The target was the antitoxin Xre/MbcA/ParS-like toxin-binding domain-containing protein from Croceicoccus pelagius.

Target sequence: MLSANVAIGIRQVTRNFLYSPAELTDRLDLHFNEATVLKLNKLKTRALLSSIVDDLRVIVGDRSVVNWIRASNPSFEGRSAIEVMLGDAHGVERVQRYVKAVAINPW

Starting nanobody, numbered sequentially along the chain: DVQLVESGGGLVQPGGSLRLSCAASESISSFLSMAWYRQGPGEQRELVAVILLGGKTFYADSVKGRFTISRDNAKNMVYLLMSNLRPEDTAVYYCNRGSRPPWGQGTQVTVSS

Predicted structure:
């Protein structure tokens, strides 16, 4: 019980599947410029994006991951998740926390 | 801000059925989950049912087999079909997307003979 918050934060970053940069590019349908901005070669970024992809596959299904990432989203003030990830200093972390919270407890 | 308006509640006899509706002011197609909650007199608000954007559903043990959650993204609606209602199902029912303020007014369901 005492470890729940630590488990969410630390395990979310380190415990999920770790996709290669090529796999992340494919699964998120990233444009060249987007992949460059996201810095997919950094381990932390790969872990966060892998967590997002893996959780979204369960929540929305494989076919709908790209659609959700790119759709305008009231939870992000009308921006898409990809816009948040590309534009905000901690955008990838913000999207990862949002998706993980639903995956762990969808209510 | 997304506004959620619940409707469809009422007075019903034990064993009866009701369908609750939740109308959203903005598209729900980007919401990863939608849920129904309920709050009885003097009680904490509790989860009743969840539907994920991909269609998977979860139910509280107390309503499993009797209640069905569904969503219609084209109509921007979430529903709760309640069957075989019991007096302990009496509560104000709310829809929400993760137990987040602001909550709507809710819709009262009263199950009494």
């Amino acid at each position: 019980m005492l470890s729940a918050n630590v488990a969410i934060g630390i395990r979310q970053v380190t415990r999920n599947f770790l996709y290669s940069p090529a796999e992340l590019t494919d699964r998120l349908d990233l444009h060249f410029n987007e992949a460059t901005v996201l810095k997919l070669n950094k381990l932390k970024t790969r872990a966060l994006l892998s967590s997002i992809v893996d959780d979204l596959r369960v929540i929305v299904g494989d076919r709908s991951v790209v659609n959700w990432i790119r759709a305008s989203n009231p939870s992000f003030e009308g921006r898409s998740a990809i816009e948040v990830m590309l534009g905000d200093a901690h955008g990838v972390e913000r999207v990862q926390r949002y998706v993980k919270a639903v995956a762990i407890n969808p209510w | 801000d997304v506004q959620l308006v619940e409707s469809g509640g009422g007075l019903v006899q034990p064993g009866g059925s009701l369908r609750l509706s939740c109308a959203a002011s903005e598209s729900i197609s980007s919401f990863l989950s939608m849920a129904w909650y309920r709050q009885g007199p003097g009680e904490q608000r509790e989860l009743v049912a969840v539907i994920l954007l991909g269609g998977k559903t979860f139910y509280a043990d107390s309503v499993k087999g009797r209640f069905t959650i569904s969503r219609d993204n084209a109509k921007n609606m979430v529903y709760l079909l309640m069957s075989n209602l019991r007096p302990e199902d009496t509560a104000v029912y709310y829809c929400n997307r993760g137990s987040r303020p602001p909550w709507g007014q809710g819709t009262q369901v009263t199950v009494s003979s």

All structures were computed, as was every judgment of whether a mutation strengthened, weakened or preserved binding; nothing was measured.

Step 1 made the mutation S33P in CDR1, where the binder's Ser33 lay against the target's Pro106 and hydrogen-bonded to its backbone. Per the model, binding fell sharply relative to the starting design, which was retained. The variant could not be placed reliably on the target. Proline has no hydrogen-bond donor and constrains the backbone, and either property could have disturbed this contact.

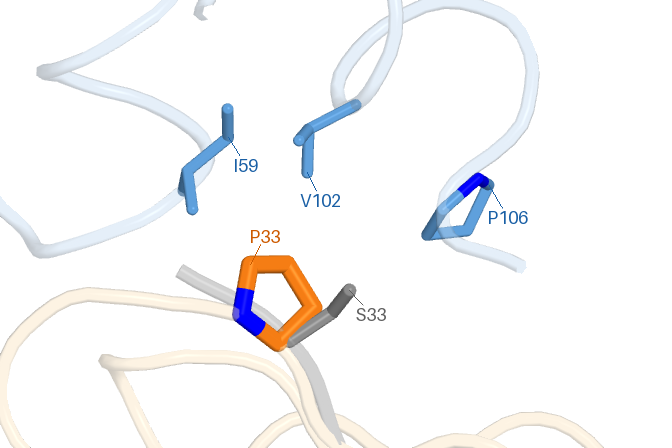
S33P near the target's Ile59, Val102 and Pro106, overlaid on the earlier pose, with the old side chain gray, the new one orange and target residues blue. In every panel, a dashed line is a polar contact in that particular model; the text counts only contacts that most of the models share.

Step 2 tested L52F in CDR2, whose Leu52 also touched the target's Pro106. The predictions suggested a far less potent binder than the starting design, and the mutation was dropped. No dependable binding mode emerged, possibly because a rigid aromatic ring was too large for the space beside Pro106.

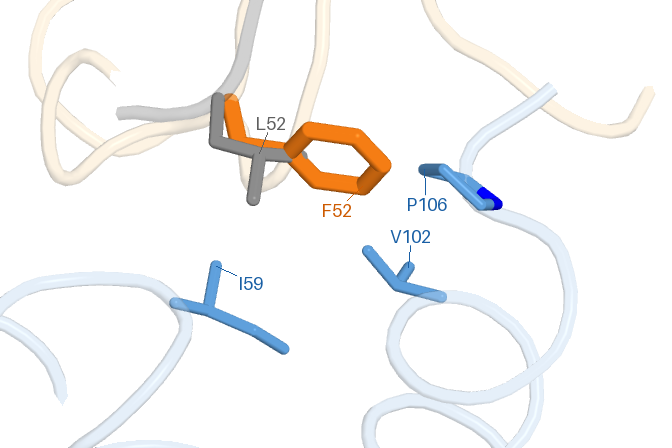
L52F overlaid on the earlier pose, with the target's Ile59, Val102 and Pro106.

Step 3 introduced S30T in CDR1. The binder's Ser30 touched the target's Asn73 and hydrogen-bonded through its own backbone to the target's Trp68. The modelled interaction gained strength over the starting design, and this variant became the best design so far. Thr30 kept those contacts, added a hydrogen bond to Asn73 and rested against Trp68. Its extra methyl group probably supplied nonpolar contact while helping to orient the hydroxyl. Elsewhere, the binder's Leu47 and Phe58 reached the target's Leu2 and Val6, respectively.

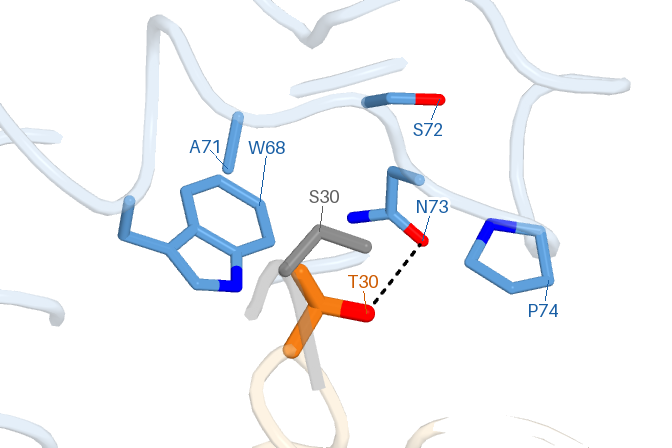
S30T beside the target's Trp68, Asn73 and Pro74.

Step 4 tried S33A, removing the hydroxyl from the serine that bonded to the backbone of the target's Pro106. Introduced into the best design so far, it produced a large predicted loss in binding and was not kept. Ala33 only grazed the target's Val102, and the binder's Val50 and Leu52 also lost contact with Pro106. Together with step 1, this suggested that the small polar side chain helped seat the binder against that loop.

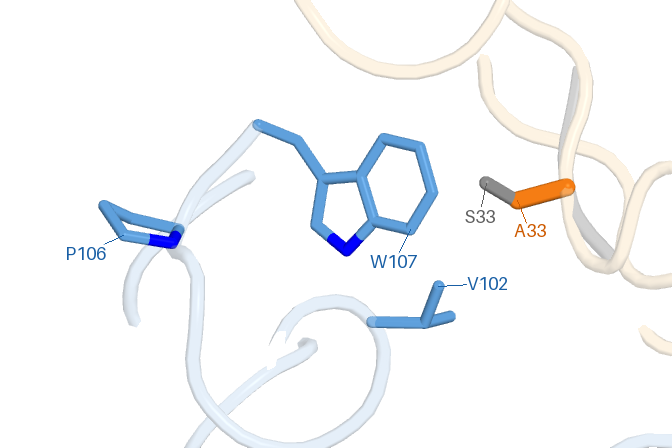
S33A with the target's Val102, Pro106 and Trp107.

Step 5 examined L32M in CDR1. The binder's Leu32 sat in a hydrophobic pocket formed by the target's Leu56, Ile59, Trp68, Tyr98, Val99 and Val102. Computed binding moved downward relative to the best design so far, so leucine stayed. Met32 reached the same residues except Leu56. The unbranched, more flexible methionine probably filled the pocket less snugly.

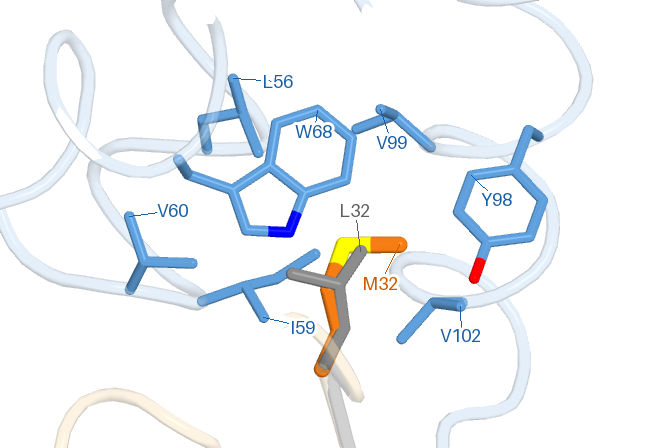
L32M among the target's Leu56, Ile59, Trp68, Tyr98, Val99 and Val102.

Step 6 applied T30I to the threonine that touched and hydrogen-bonded to the target's Trp68 and Asn73. The mutation was predicted to make the binder less potent than the best design so far and was set aside. Ile30 preserved the backbone bond to Trp68, touched both residues and also reached the target's Ala71, but made no hydrogen bond to Asn73. The added nonpolar contact apparently did not compensate for the missing hydroxyl.

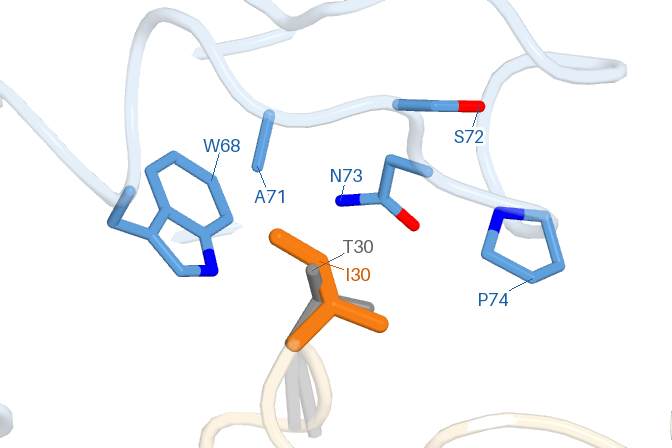
T30I beside the target's Trp68, Ala71 and Asn73.

Step 7 combined L53H and F58L in CDR2 with S99L in CDR3. The binder's Leu53 had contacted the target's Val60, its Phe58 the target's Val6, and its Ser99, only marginally, the target's Trp107. The modelled interaction lost much of the strength of the best design so far, and none of the mutations was retained. The complex was too uncertain to assign contacts. A polar histidine may have suited Val60 poorly, but the loss could not be traced to any one mutation.

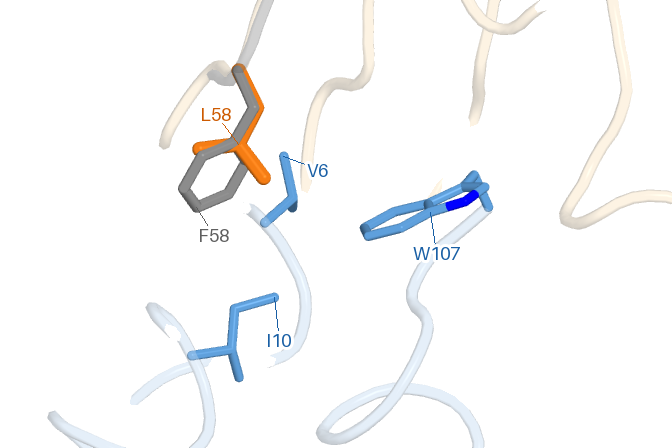
F58L overlaid on the earlier pose, with the target's Val6, Ile10 and Trp107.

Step 8 made G98R in CDR3, where the binder's Gly98 only brushed the target's Pro106 and Trp107. This produced a predicted gain in binding over the best design so far and was carried forward. Arg98 lay along the target's Ala101, Val102 and Pro106 and hydrogen-bonded to the backbone of Ala101, Asn105 and Trp107. Its long side chain probably filled vacant space and brought hydrogen-bond donors to exposed carbonyls where the target's helix ended. The gain came although the binder's Ser33 lost its contacts with Pro106 and its Leu47 left the target's Leu2, so the serine's bond was not indispensable in every design.

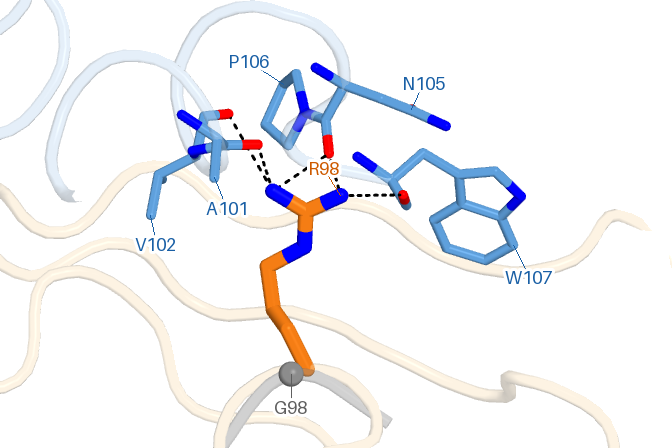
G98R with the target's Ala101, Val102, Asn105, Pro106 and Trp107.

Step 9 brought together L52V, F58I and Y59D in CDR2. At this point the binder's Leu52 touched the target's Ile59 and Pro106, its Phe58 touched Pro106 and Trp107, and its Tyr59 skimmed Trp107. Per the model, binding rose above that of the best design so far, and all three mutations were adopted. Val52 kept only the contact with Ile59, Ile58 met the target's Ala7, Ile8 and Trp107, and Asp59 had no persistent partner. The binder's Ser33 regained its contact and hydrogen bond with Pro106. The smaller side chains may have let the loop settle more closely, although this step did not separate their contributions.

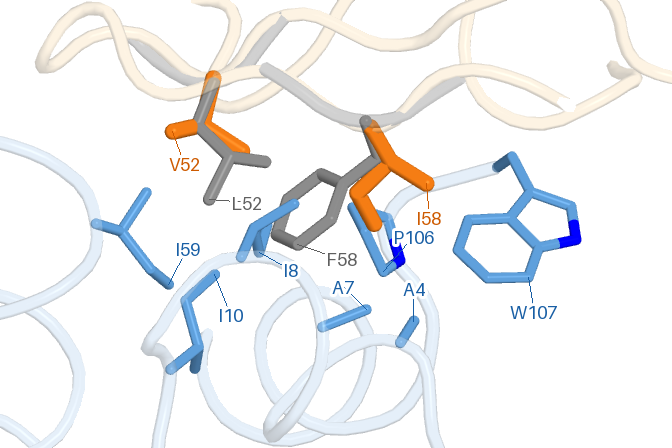
F58I and L52V, with the old binder overlaid on the new pose, near the target's Ala7, Ile8, Ile59, Pro106 and Trp107.

Step 10 tested G54V in CDR2, where the binder's Gly54 formed a backbone-to-backbone hydrogen bond with the target's Ile59. The variant was predicted to be about as potent as the best design so far, which remained unchanged. Val54 kept the bond and added contact with the target's Ile59 and Val60. A main-chain bond needs no particular side chain, which may explain the tolerance, but the extra contact brought no evident benefit.

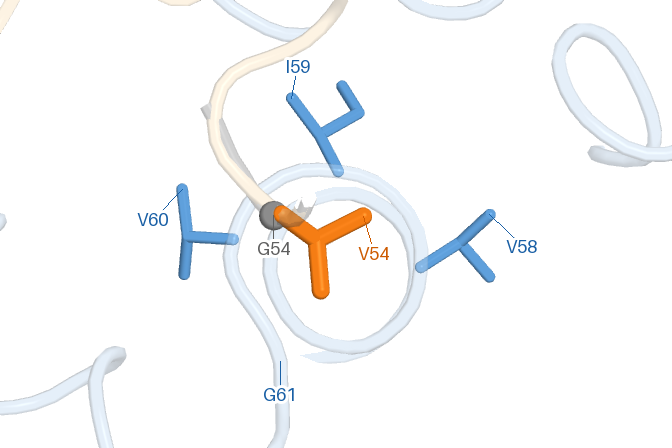
G54V beside the target's Val58, Ile59, Val60 and Gly61.

Step 11 introduced D59Y, restoring the original tyrosine in place of an aspartate with no stable target contact. The computed interaction lost strength against the best design so far, so Asp59 was kept. Tyr59 made only glancing contact with the target's Leu2. The reversal indicated that aspartate at this position was useful in its own right, though the contacts did not explain why.

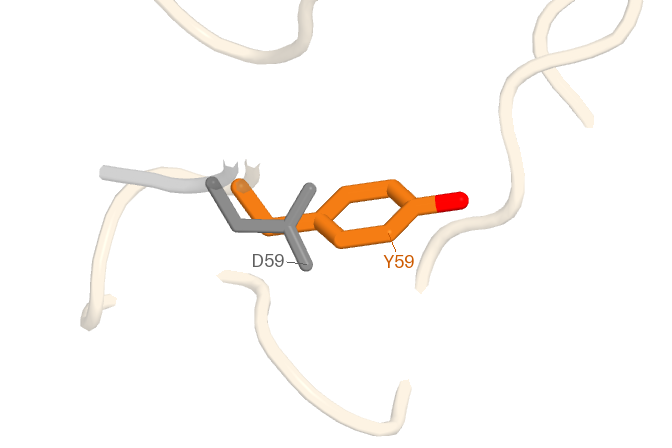
D59Y, with no target residue close enough to be drawn.

Step 12 tried T30W. The binder's Thr30 bonded through its backbone to the target's Trp68 and both touched and bonded to the target's Asn73. The mutation produced a large loss in predicted binding relative to the best design so far and was discarded. Trp30 kept the backbone bond and spread over the target's Asn67, Trp68 and Ala71, but left Asn73, while the binder's Ile58 lost the target's Ala7. The bulky ring probably sacrificed the polar contact and shifted the binder slightly.

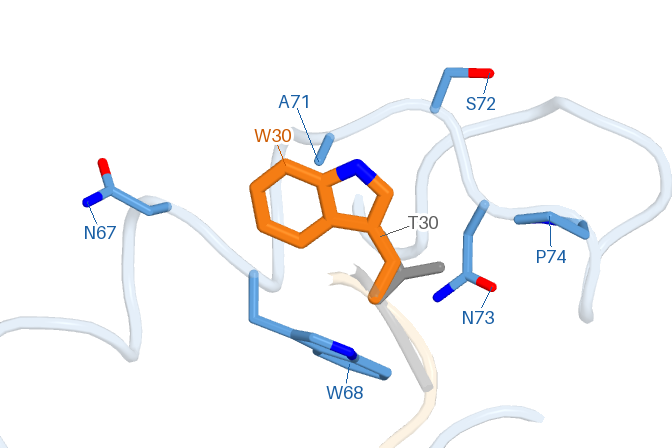
T30W with the target's Asn67, Trp68, Ala71 and Asn73.

Step 13 combined T30I, L32F and V52A. These replaced the threonine bonded to the target's Trp68 and Asn73, the leucine in the hydrophobic pocket and the valine against the target's Ile59. Modelled binding dropped far below that of the best design so far, and the combination was rejected. No trustworthy arrangement of the complex was obtained. T30I had already been unfavorable alone; phenylalanine may also have crowded the pocket and alanine left a gap, but neither was tested separately.

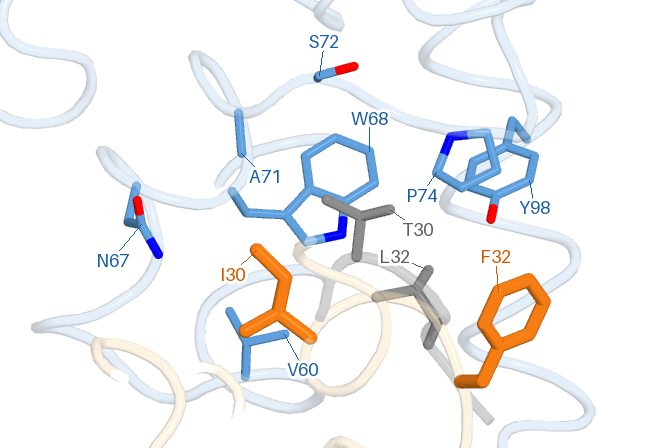
L32F and T30I near the target's Val60, Trp68, Ala71 and Tyr98.

Step 14 examined T30N, placing an amide where the binder's threonine engaged the target's Trp68 and Asn73. The predictions indicated a much less potent binder than the best design so far, and Thr30 stayed. Asn30 touched Trp68 and kept the backbone bond to it, but bonded to the backbone of the target's Ser72 and lost Asn73. Polarity alone thus seemed insufficient, and the length and shape of the side chain probably mattered too.

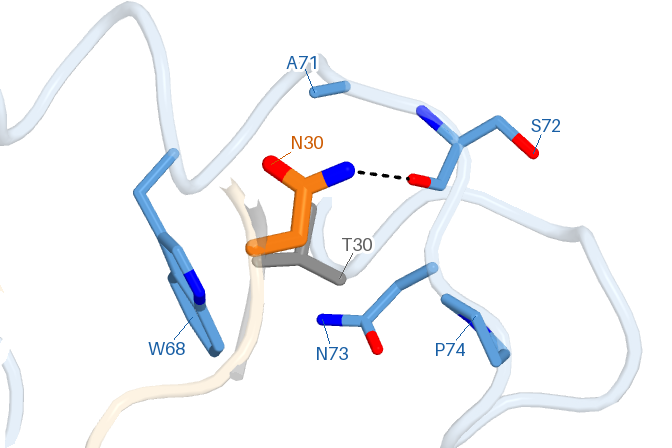
T30N beside the target's Trp68, Ser72 and Asn73.

Step 15 applied L32V, L53A and I58L together. The binder's Leu32 had occupied the pocket, its Leu53 had touched the target's Val60, and its Ile58 had met the target's Ala7, Ile8 and Trp107. The predicted interaction was far weaker than that of the best design so far, and no mutation was carried forward. The binder's position on the target could not be established. Shortening two hydrophobic side chains and reshaping a third plausibly loosened the fit, but their individual effects remained unknown.

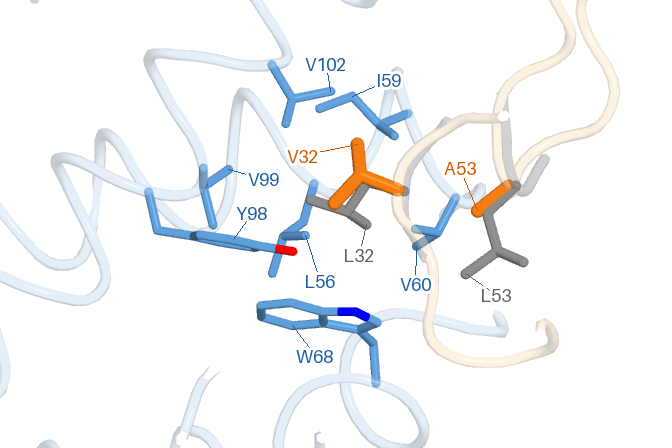
L32V and L53A overlaid on the earlier pose, with the target's Leu56, Ile59, Val60, Trp68 and Tyr98.

Step 16 made R98D. The binder's Arg98 lay against the target's Ala101, Val102, Pro106 and Trp107 and bonded to the backbone of Asn105. The mutation caused a large computed loss in binding against the best design so far and was dropped. Asp98 bonded to the target's Tyr98 and touched that residue and Val102, and the binder's Arg100 also reached the tyrosine. However, the binder's Ser33 and Val50 both lost the target's Pro106. A short, negatively charged side chain probably could not replace arginine's reach or its ability to donate hydrogen bonds to backbone carbonyls.

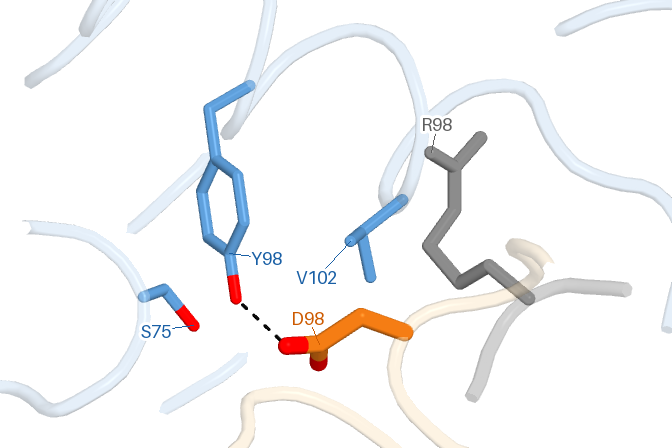
R98D, with the old binder overlaid on the new pose, near the target's Ser75, Tyr98 and Val102.

Step 17 tested T30K at the threonine anchored to the target's Trp68 and Asn73. Per the model, binding declined steeply from the best design so far, which was retained. Lys30 lay against the target's Ser72 and Pro74, and its backbone bonded to Asn73 instead of Trp68. The binder's Glu26 gained contact with Pro74, while its Arg97 lost a hydrogen bond to the target's Ser75. The long, charged side chain appeared to displace CDR1 along this loop.

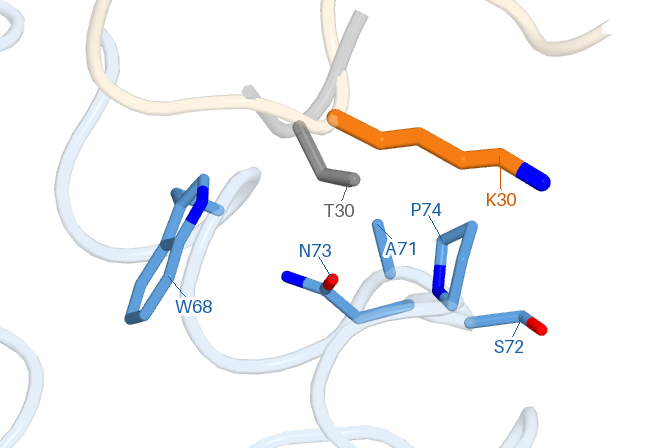
T30K with the target's Trp68, Ser72, Asn73 and Pro74.

Step 18 introduced T30S, returning the original serine to the position that bonded to the target's Trp68 and Asn73. The binder was predicted to be less potent than the best design so far, and threonine was kept. Ser30 preserved the backbone bond to Trp68 and still touched Asn73, but its other hydrogen bond went to the backbone of the target's Ser72. As in step 3, threonine's methyl group seemed to help direct the hydroxyl toward Asn73.

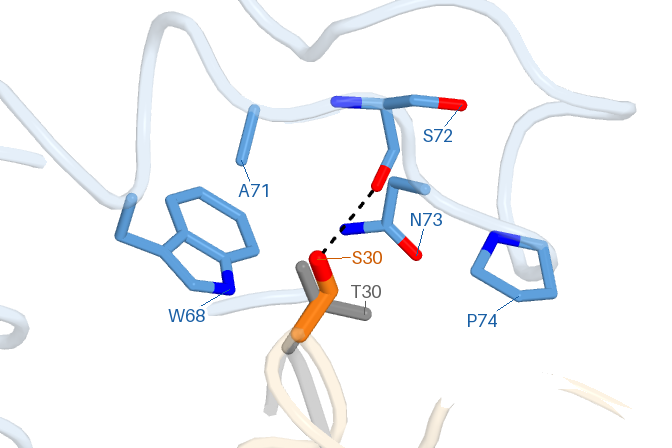
T30S beside the target's Trp68, Ser72 and Asn73.

The best design overall was that of step 9, carrying S30T, L52V, F58I, Y59D and G98R. It was predicted to bind far more strongly than the starting nanobody, and its interface was modelled with confidence.

Final sequence: DVQLVESGGGLVQPGGSLRLSCAASESISTFLSMAWYRQGPGEQRELVAVIVLGGKTIDADSVKGRFTISRDNAKNMVYLLMSNLRPEDTAVYYCNRRSRPPWGQGTQVTVSS

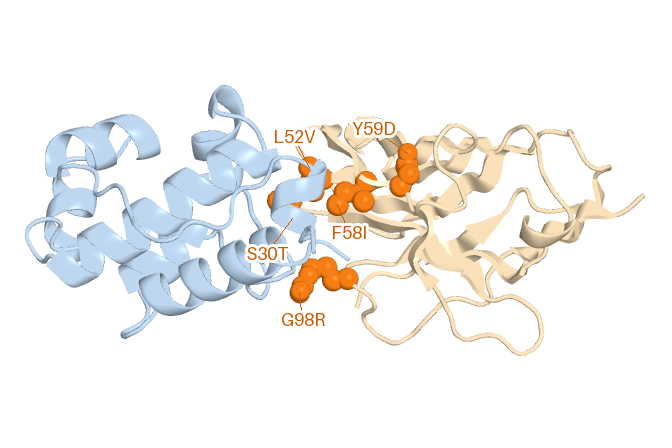
The final complex, with the target pale blue, the binder pale orange and the side chains that differ from the start shown as orange spheres.

Overall, the predictions favored a closely fitted hydrophobic center flanked by well-placed hydrogen bonds. Leucine at binder position 32 suited the pocket lined by the target's Leu56, Ile59, Trp68, Tyr98, Val99 and Val102. Threonine at 30 offered a small, branched, hydroxyl-bearing side chain for the target's Asn73 alongside a backbone bond to Trp68, and the binder's Arg97 bonded to the target's Ser75 nearby. The target's segment from Ala101 to Trp107 favored serine at 33 and a long hydrogen-bond donor, arginine, at 98.

The binder's Leu47, Val50 and Ile58 covered the target's Trp107, and its Lys56 and Ile58 met the target's Ile8. Its Val52 and Leu53 provided aliphatic contact with the target's Ile59 and Val60, although Val52 and Ile58 were supported only as part of a combination. Position 54 bonded through its backbone and accepted glycine or valine, while aspartate was preferred to tyrosine at 59 for no visible structural reason.

The predictions argued against proline or alanine at 33, phenylalanine at 52, methionine at 32, aspartate at 98 and every tested replacement of Thr30, especially tryptophan, asparagine and lysine. Added contact alone did not ensure stronger predicted binding, particularly when it came at the cost of an existing hydrogen bond.